# Mutations in a nanobody against Methanothrix TusB

The target is the sulfurtransferase complex subunit TusB from Methanothrix.

Target sequence: MINSDLRVQETESRNAEDSKRHIFLLTKPPGSERTKLCLRLVERTEDAVLYLAGDGVFNLLGDSLDVLAATMQSPVRIYACREDMQARGVKSAGKATVLDDFYDRMVADMMDERNKAYSF

Starting nanobody, numbered sequentially along the chain: QVQLQESGGGLVQAGGSLRLSCAASGYTGDILLNGWYRQAPGKEREFVAAIHNETTKFYADSVKGRFTISRDNAKNTVYLQMNSLKPEDTAVYYCAALVSGGVIVYNYWGQGTQVTVSS

The predicted pose of the binder on its target:
Amino acid sequence: MINSDLRVQETESRNAEDSKRHIFLLTKPPGSERTKLCLRLVERTEDAVLYLAGDGVFNLLGDSLDVLAATMQSPVRIYACREDMQARGVKSAGKATVLDDFYDRMVADMMDERNKAYSF
Amino acid sequence: QVQLQESGGGLVQAGGSLRLSCAASGYTGDILLNGWYRQAPGKEREFVAAIHNETTKFYADSVKGRFTISRDNAKNTVYLQMNSLKPEDTAVYYCAALVSGGVIVYNYWGQGTQVTVSS
Repeated sequence: MINSDLRVQETESRNAEDSKRHIFLLTKPPGSERTKLCLRLVERTEDAVLYLAGDGVFNLLGDSLDVLAATMQSPVRIYACREDMQARGVKSAGKATVLDDFYDRMVADMMDERNKAYSF
Repeated sequence: QVQLQESGGGLVQAGGSLRLSCAASGYTGDILLNGWYRQAPGKEREFVAAIHNETTKFYADSVKGRFTISRDNAKNTVYLQMNSLKPEDTAVYYCAALVSGGVIVYNYWGQGTQVTVSS
């Protein structure tokens, strides 16, 4: 049975025992129904990783992701694709880490059988 | 059901080239990524290359400049062109796919094709 328990320990637990992370890919802009759903699910998820690509990088504008991160019980790791930000004129990352190797990292996370993955 | 079938493996001398193919069928959602992984005896499976849409490509450092991933949407086939092959490229090569079914992303693996590079 796929474990539905969303409790995942911090990064050090990956060295000692199997743990599940929930990997969220968001490609839709603020205001999209898929964006609203994605962020609601991230908010309820322990040890969430949020990847912003395509129009999803527009979610870096304003403070919505900073507010989300501040209200969550667990830290959320937010990654943004530098190429997609540059193509859209998005210059500020807030709490997100901007990656030049975005797809390399995202693919590794999504192909890891210990993880669950979602796309919006 | 998604099925991935690799072909094109074989024995080749160092410095040679091979082209792997991965024919796919049964997709029931959006393809996020196609990729190639490899596993040498006694080692963990490692990333080789991936393609997102026809133009966005990623490679492991160990293969950059030697390997090229491509995709033919009309044939539903992903290719890995492997040039300047080295004995350390010897491995079983697996085709992989990430497919979105609704919001859930599923990973799929092929059965593998053996590549052996002799000195």

All structures and binding effects described here, however plausible, are predictions rather than measurements.

## S100Q and V105L

In the binder's CDR3, S100 grazes target S119, while V105 pairs backbones with target A117 and rests against strand residues A117, Y118 and S119. Predicted binding strength for this mutant is lower than for the starting design.

L105 keeps those contacts and reaches target M110, and Q100 still only grazes the target. Binder H52 loses contact with target Y103, which may contribute to the decline.

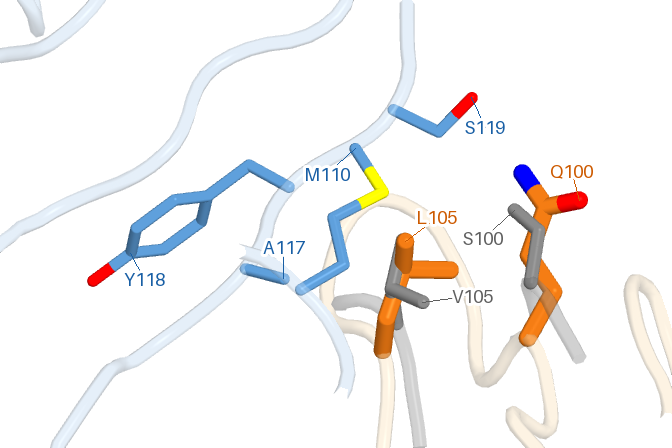
V105L and S100Q, with old side chains in gray, new ones in orange, and target M110 and A117 to S119 in blue. The close-ups each come from a single predicted structure, whose polar contacts are dashed; the text counts only contacts that most of the models share.

## L98I and V105F

Binder L98, in CDR3, lies against the target's helical M110 and M111, and V105 sits on the target strand. With both mutations applied, binding is expected to fall sharply.

No reliable complex emerges. A phenyl ring may be too bulky beside the paired backbones, although L98I could also contribute.

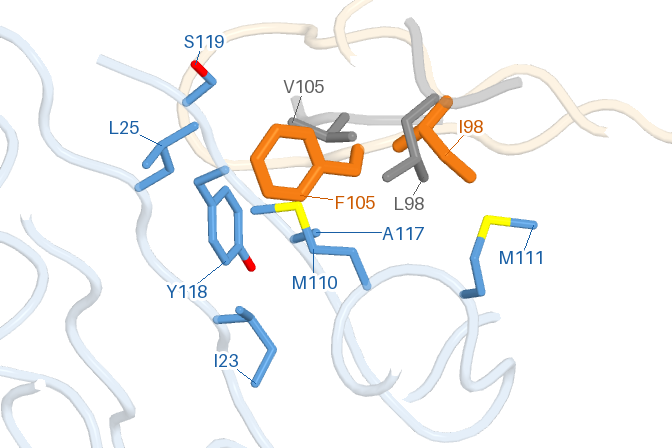
V105F and L98I laid onto the earlier pose, near target M110, M111 and A117 to S119.

## H52V and G102D

Binder H52, in CDR2, touches target Y103, and G102, in CDR3, brushes target R34 and S119. For predicted binding, this pair is neutral, and the starting design stays.

V52 keeps the tyrosine contact, and D102 forms a salt bridge and a backbone hydrogen bond with target R34 as the pose shifts. The cost of pulling water off both charges may cancel their attraction.

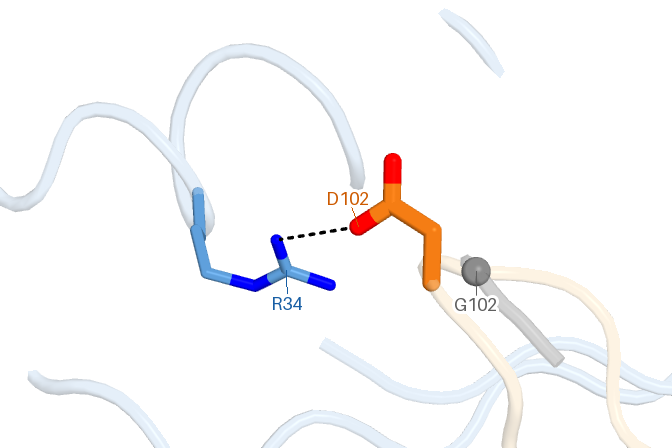
G102D beside target R34, with the old binder laid onto the new pose.

## T56R and F58L

The binder's CDR2 residues T56 and F58 both lean on target Y103. The mutant is predicted to perform better than the starting design and becomes the best design so far.

In a shifted pose, both new side chains still touch the tyrosine, and R56 forms salt bridges with target E83 and D84. Arginine's reach and positive charge plausibly suit this acidic patch, though F58L may share the credit.

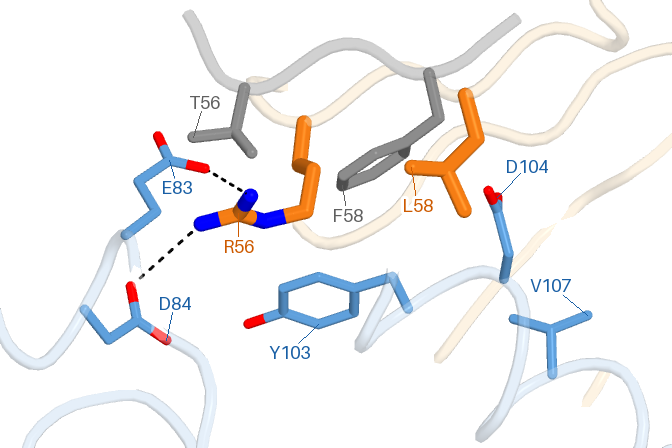
T56R and F58L with target E83, D84, Y103, D104 and V107.

## R56E and Y108I

Binder R56 pairs with target E83 and D84 and touches Y103, whereas CDR3's Y108 has no lasting target contact. This mutant is modelled as binding far less tightly than the best design so far.

E56 still touches the tyrosine but puts a negative charge beside target E83. Repulsion in place of attraction probably outweighs a new salt bridge between binder R45 and target E113.

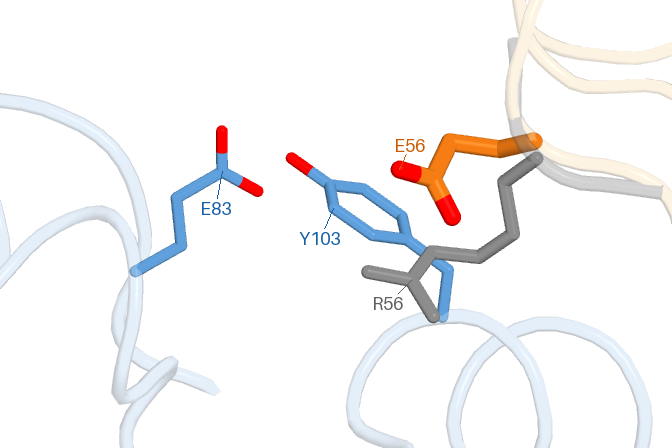
R56E near target E83 and Y103, with the old binder laid onto the new pose.

## V103N and V105T

Binder V103 and V105 pair backbones with target S119 and A117 respectively, and together cover the strand through F120. With these mutations, the binder is predicted to hold the target much more loosely.

Its placement is uncertain. Threonine is close to valine in shape, which suggests that added polarity, at one or both positions, is the problem.

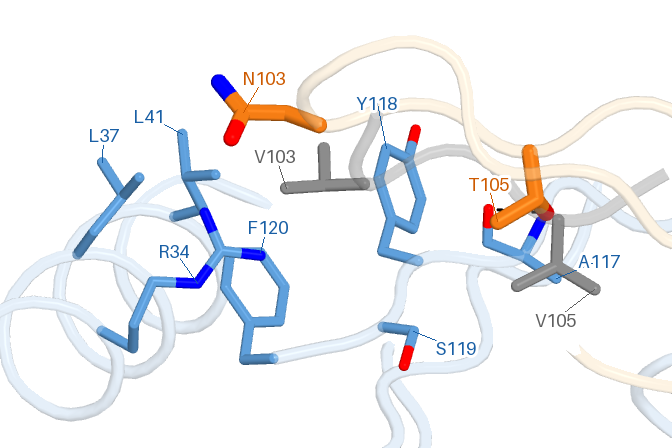
V103N and V105T with target R34, L37, L41 and A117 to F120.

## L98Y and Y106F

Binder L98 contacts target M110 and M111, while Y106, also in CDR3, makes no consistent contact. Computed binding strength is lower than for the best design so far.

The pose moves, Y98 touches only target M111, and binder N107 no longer rests against that methionine. A rigid ring may fit here less well than leucine.

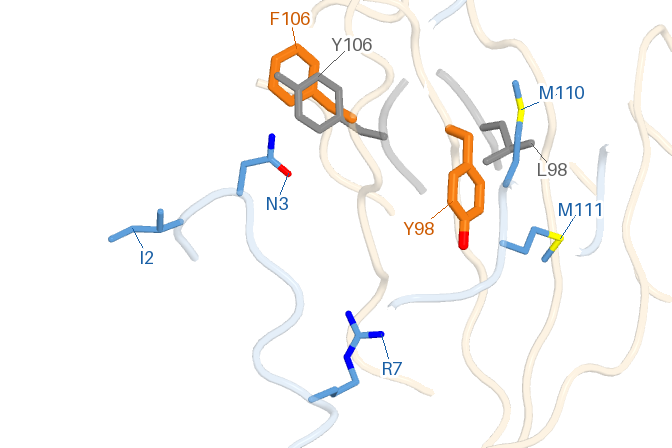
L98Y and Y106F with target I2, N3, R7, M110 and M111.

## G101R and N107L

In the binder's CDR3, G101 has no stable target contact, and N107 hydrogen-bonds to the backbone of target M110. With these mutations, predicted binding goes up, and both are carried forward.

L107 trades the hydrogen bond for packing against target M111 and E113. The pose adjusts, bringing binder L58 onto target D104 and V107, and binder V103 onto target R34. R101 finds no steady partner, so leucine's nonpolar surface is the likelier cause, though it is not tested alone.

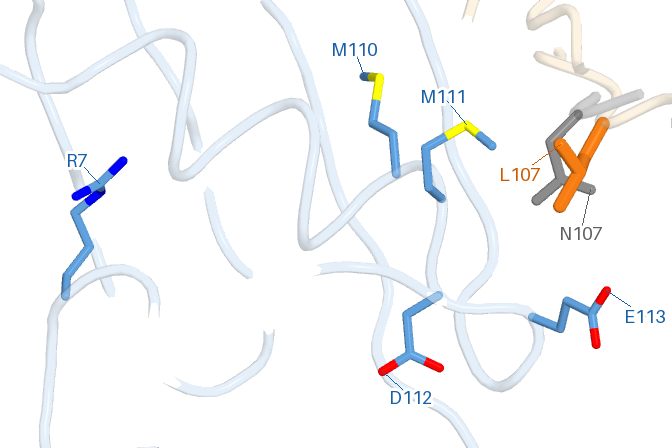
N107L with target R7 and M110 to E113.

## R56L and L58V

Binder R56 now bridges to target E83 and touches Y103, while binder L58 covers target Y103, D104 and V107. For modelled binding, these mutations are strongly detrimental.

L56 keeps only the tyrosine contact, and V58 loses target V107, which binder F47 and A50 pick up. The pose shifts, and binder W109 leaves target M111. The lost salt bridge and altered packing may both matter.

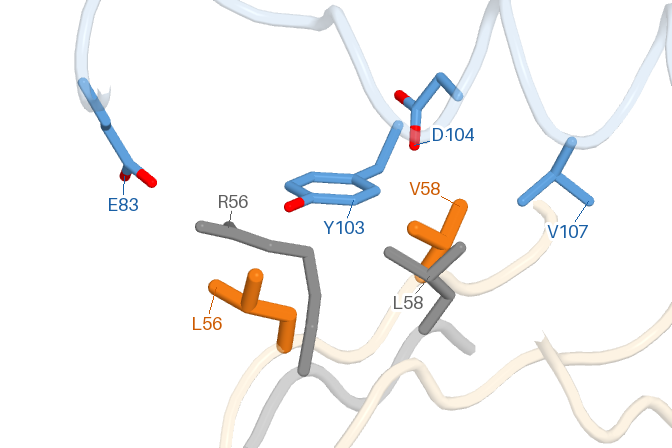
L58V and R56L with target E83, Y103, D104 and V107.

## L98K and V103M

Binder L98 sits on target M110 and M111, and binder V103 touches target R34 and F120 while pairing with S119. The mutant is predicted to perform far worse than the best design so far.

M103 reaches target L37 and L41, and K98 hydrogen-bonds to the backbone of target M110. Despite other new contacts, binder L107 and W109 lose target M111, and W109 loses a hydrogen bond to target E113. Placing a charge among the methionines is a likely cost.

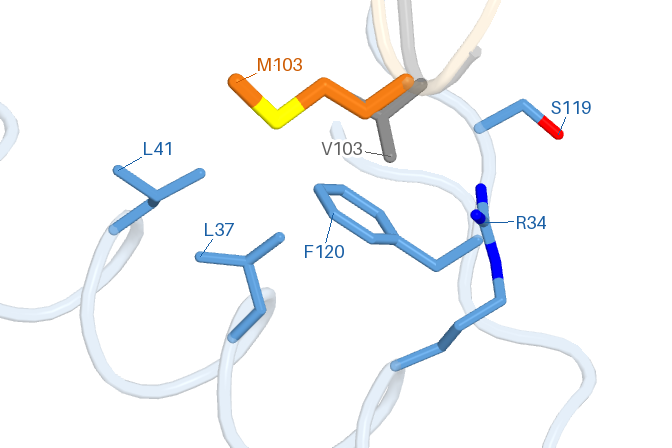
V103M with target R34, L37, L41, S119 and F120.

## L98V and V105F

These mutations shorten binder L98, on the target's methionines, and enlarge V105, on its strand. The mutant is expected to bind far less tightly than the best design so far.

There is no dependable pose to inspect. The result echoes the earlier V105F mutant and again suggests crowding, but both also alter position 98.

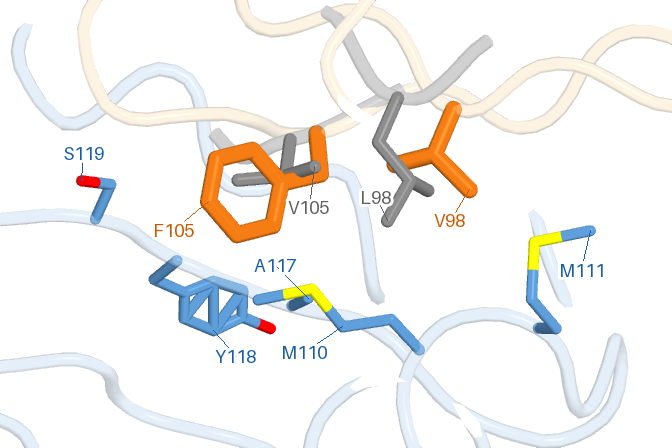
V105F and L98V with target M110, M111 and A117 to S119.

## A96W and V103Q

In CDR3, binder A96 just reaches target M111, and V103 lies against target R34 and F120. With this pair, predicted binding is much like that of the best design so far, which stays unchanged.

W96 packs against target V107 and M111. Q103 keeps the backbone pairing and target F120 but loses R34, and binder L58 leaves target V107 as the pose shifts. Gains and losses may cancel.

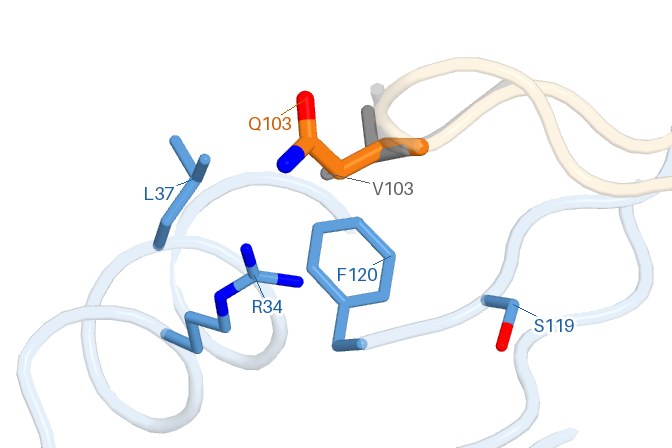
V103Q with target R34, L37, S119 and F120.

## R56H and L98Y

Binder R56 engages target E83 and Y103, and L98 meets both target methionines. Predicted binding strength is far lower than for the best design so far.

H56 keeps the tyrosine contact without the salt bridge. Y98 touches both methionines and hydrogen-bonds to the backbone of target M111, but in the shifted pose binder L107 and W109 lose that residue. As before, the ring may displace its neighbors.

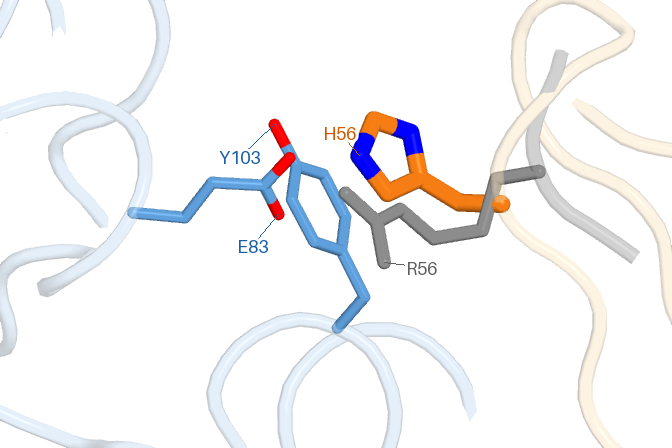
R56H with target E83 and Y103.

## L58F and V105W

Binder L58 spans target Y103, D104 and V107, and V105 lies along target A117 to S119. If both mutations are applied, binding is expected to drop steeply.

The binder cannot be placed with confidence. Since the starting design accommodates F58, the large tryptophan is the stronger suspect.

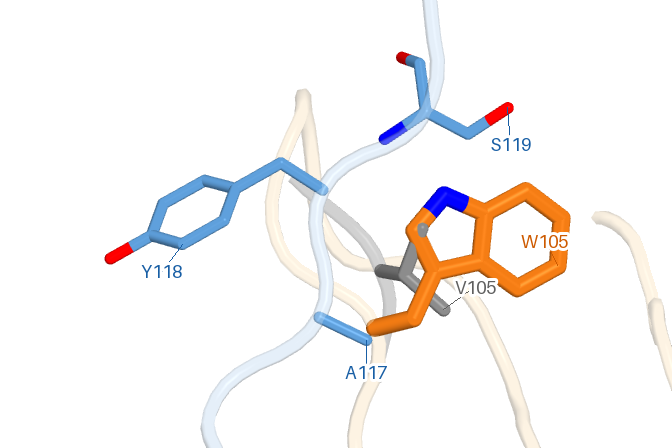
V105W with target A117, Y118 and S119.

## L58K and V105Y

The same binder residues change, L58 on the target helix and V105 on the target strand. For computed binding, the pair is severely detrimental.

No trustworthy pose results. Another aromatic at 105 fits the crowding explanation, although lysine's charge beside target V107 may also hurt.

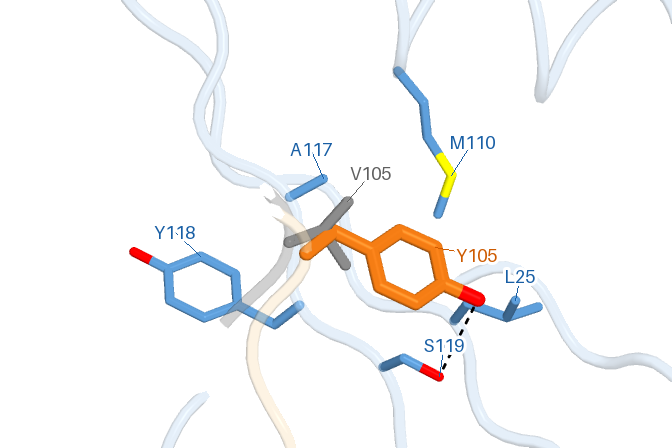
V105Y with target L25, M110 and A117 to S119.

## S100Q and V105L on the updated design

Binder S100 still grazes target S119, and V105 still pairs with the target strand. The mutant is predicted to outperform the best design so far, and both mutations are kept.

Q100 now hydrogen-bonds to the backbone of target S119, L105 adds target M110 to its strand contacts, and binder W109 packs against target E113. This same pair lowers predicted binding in the starting design, so the intervening mutations may have positioned CDR3 to use the longer side chains.

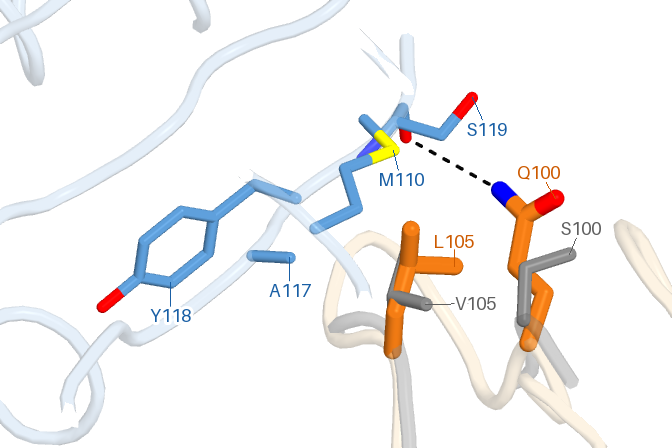
V105L and S100Q with target M110 and A117 to S119.

## R56I and L58V

Binder R56 contacts target E83 and Y103, and L58 covers target Y103, D104 and V107. The mutant is modelled as binding about as tightly as the best design so far and is not adopted.

I56 keeps the tyrosine contact but has no salt bridge, and binder F47 and A50 take over target V107. These contacts resemble those of R56L with L58V and do not clearly explain the milder outcome. The salt bridge appears dispensable in this setting.

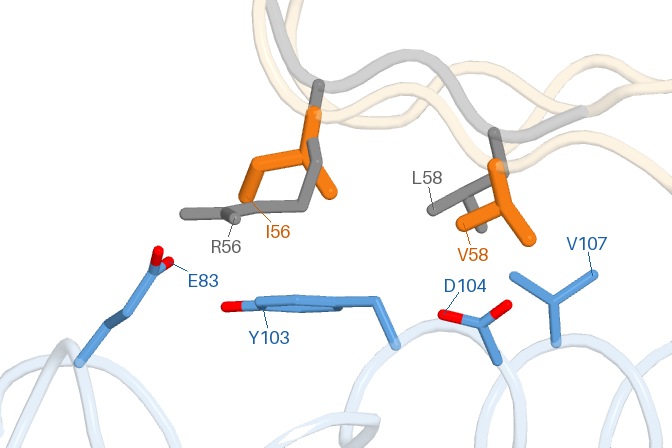
L58V and R56I with target E83, Y103, D104 and V107.

## L58V and L107K

Binder L58 rests on the target helix, and binder L107 on target M111 and E113. With these mutations, the binder is predicted to hold the target more loosely.

V58 again gives up target V107. K107 keeps target M111, loses E113, and hydrogen-bonds to the target backbone at M110, D112 and N115. Those bonds may not repay the cost of partly burying a charge, even with binder R56 regaining target D84.

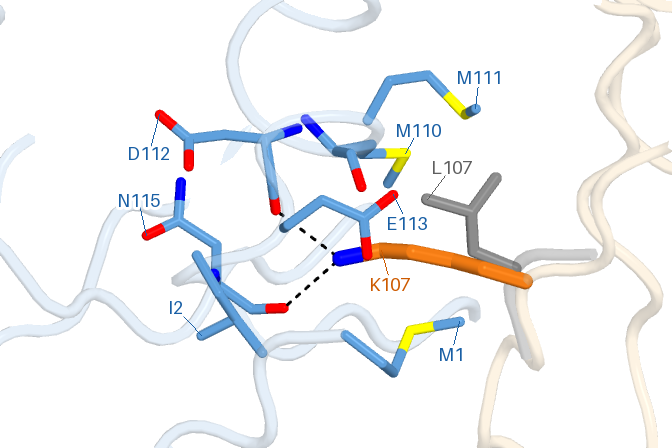
L107K with target M110 to E113 and N115.

## Q100N and V103S

Binder Q100 hydrogen-bonds to the backbone of target S119, and binder V103 touches target R34 and F120. Computed binding strength is lower than for the best design so far.

The shorter N100 loses its hydrogen bond. S103 keeps the backbone pairing and target F120 and hydrogen-bonds to R34, while binder L107 loses target E113. Reduced reach and less nonpolar surface may both contribute.

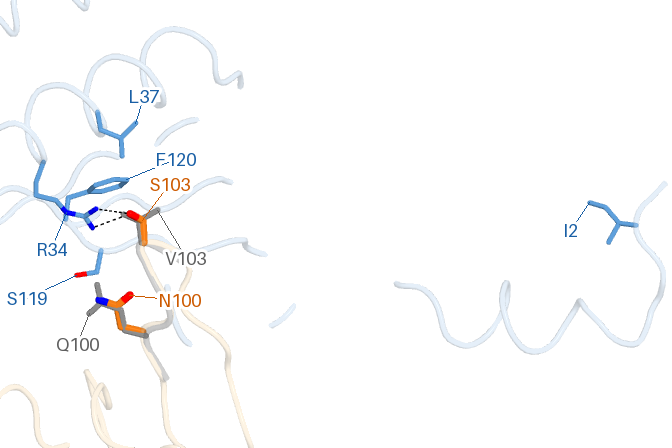
V103S and Q100N with target R34, L37, S119 and F120.

## The design with T56R, F58L, S100Q, G101R, V105L and N107L

The best design overall carries these six mutations. It is predicted to bind far better than the starting design, with a confidently modelled interface.

Final sequence: QVQLQESGGGLVQAGGSLRLSCAASGYTGDILLNGWYRQAPGKEREFVAAIHNETRKLYADSVKGRFTISRDNAKNTVYLQMNSLKPEDTAVYYCAALVQRGVILYLYWGQGTQVTVSS

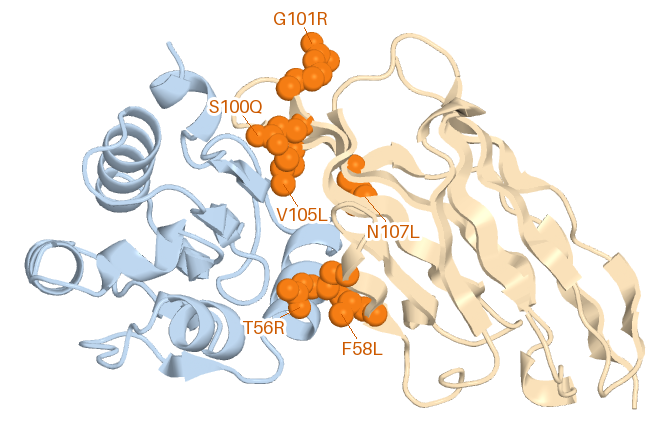
The final complex, with the target in pale blue, the binder in pale orange and the mutated side chains as orange spheres.

## What this target wants from a binder

The predictions favor a CDR3 that pairs backbones with target S119 and A117 through binder positions 103 and 105. Valine suits 103, and glutamine is tolerated there alongside A96W. Position 105 favors a modest aliphatic side chain, with leucine plus Q100 helping in the later design but not at the start.

Around target M110 and M111, the predictions favor leucines at binder 98 and 107, supported by framework Y37 on target M111 and framework R45 and W109 on target E113. In CDR2, they favor leucine at 58 and arginine at 56 against target Y103. The arginine also reaches target E83, although isoleucine with V58 does about as well in the final background.

The changes to avoid, each seen only alongside a second mutation, are aromatics or threonine at binder 105, replacements for leucine at 98, lysine at 107 and a negative charge at 56. Extra hydrogen bonds tend not to improve predicted binding when nonpolar packing is lost in exchange.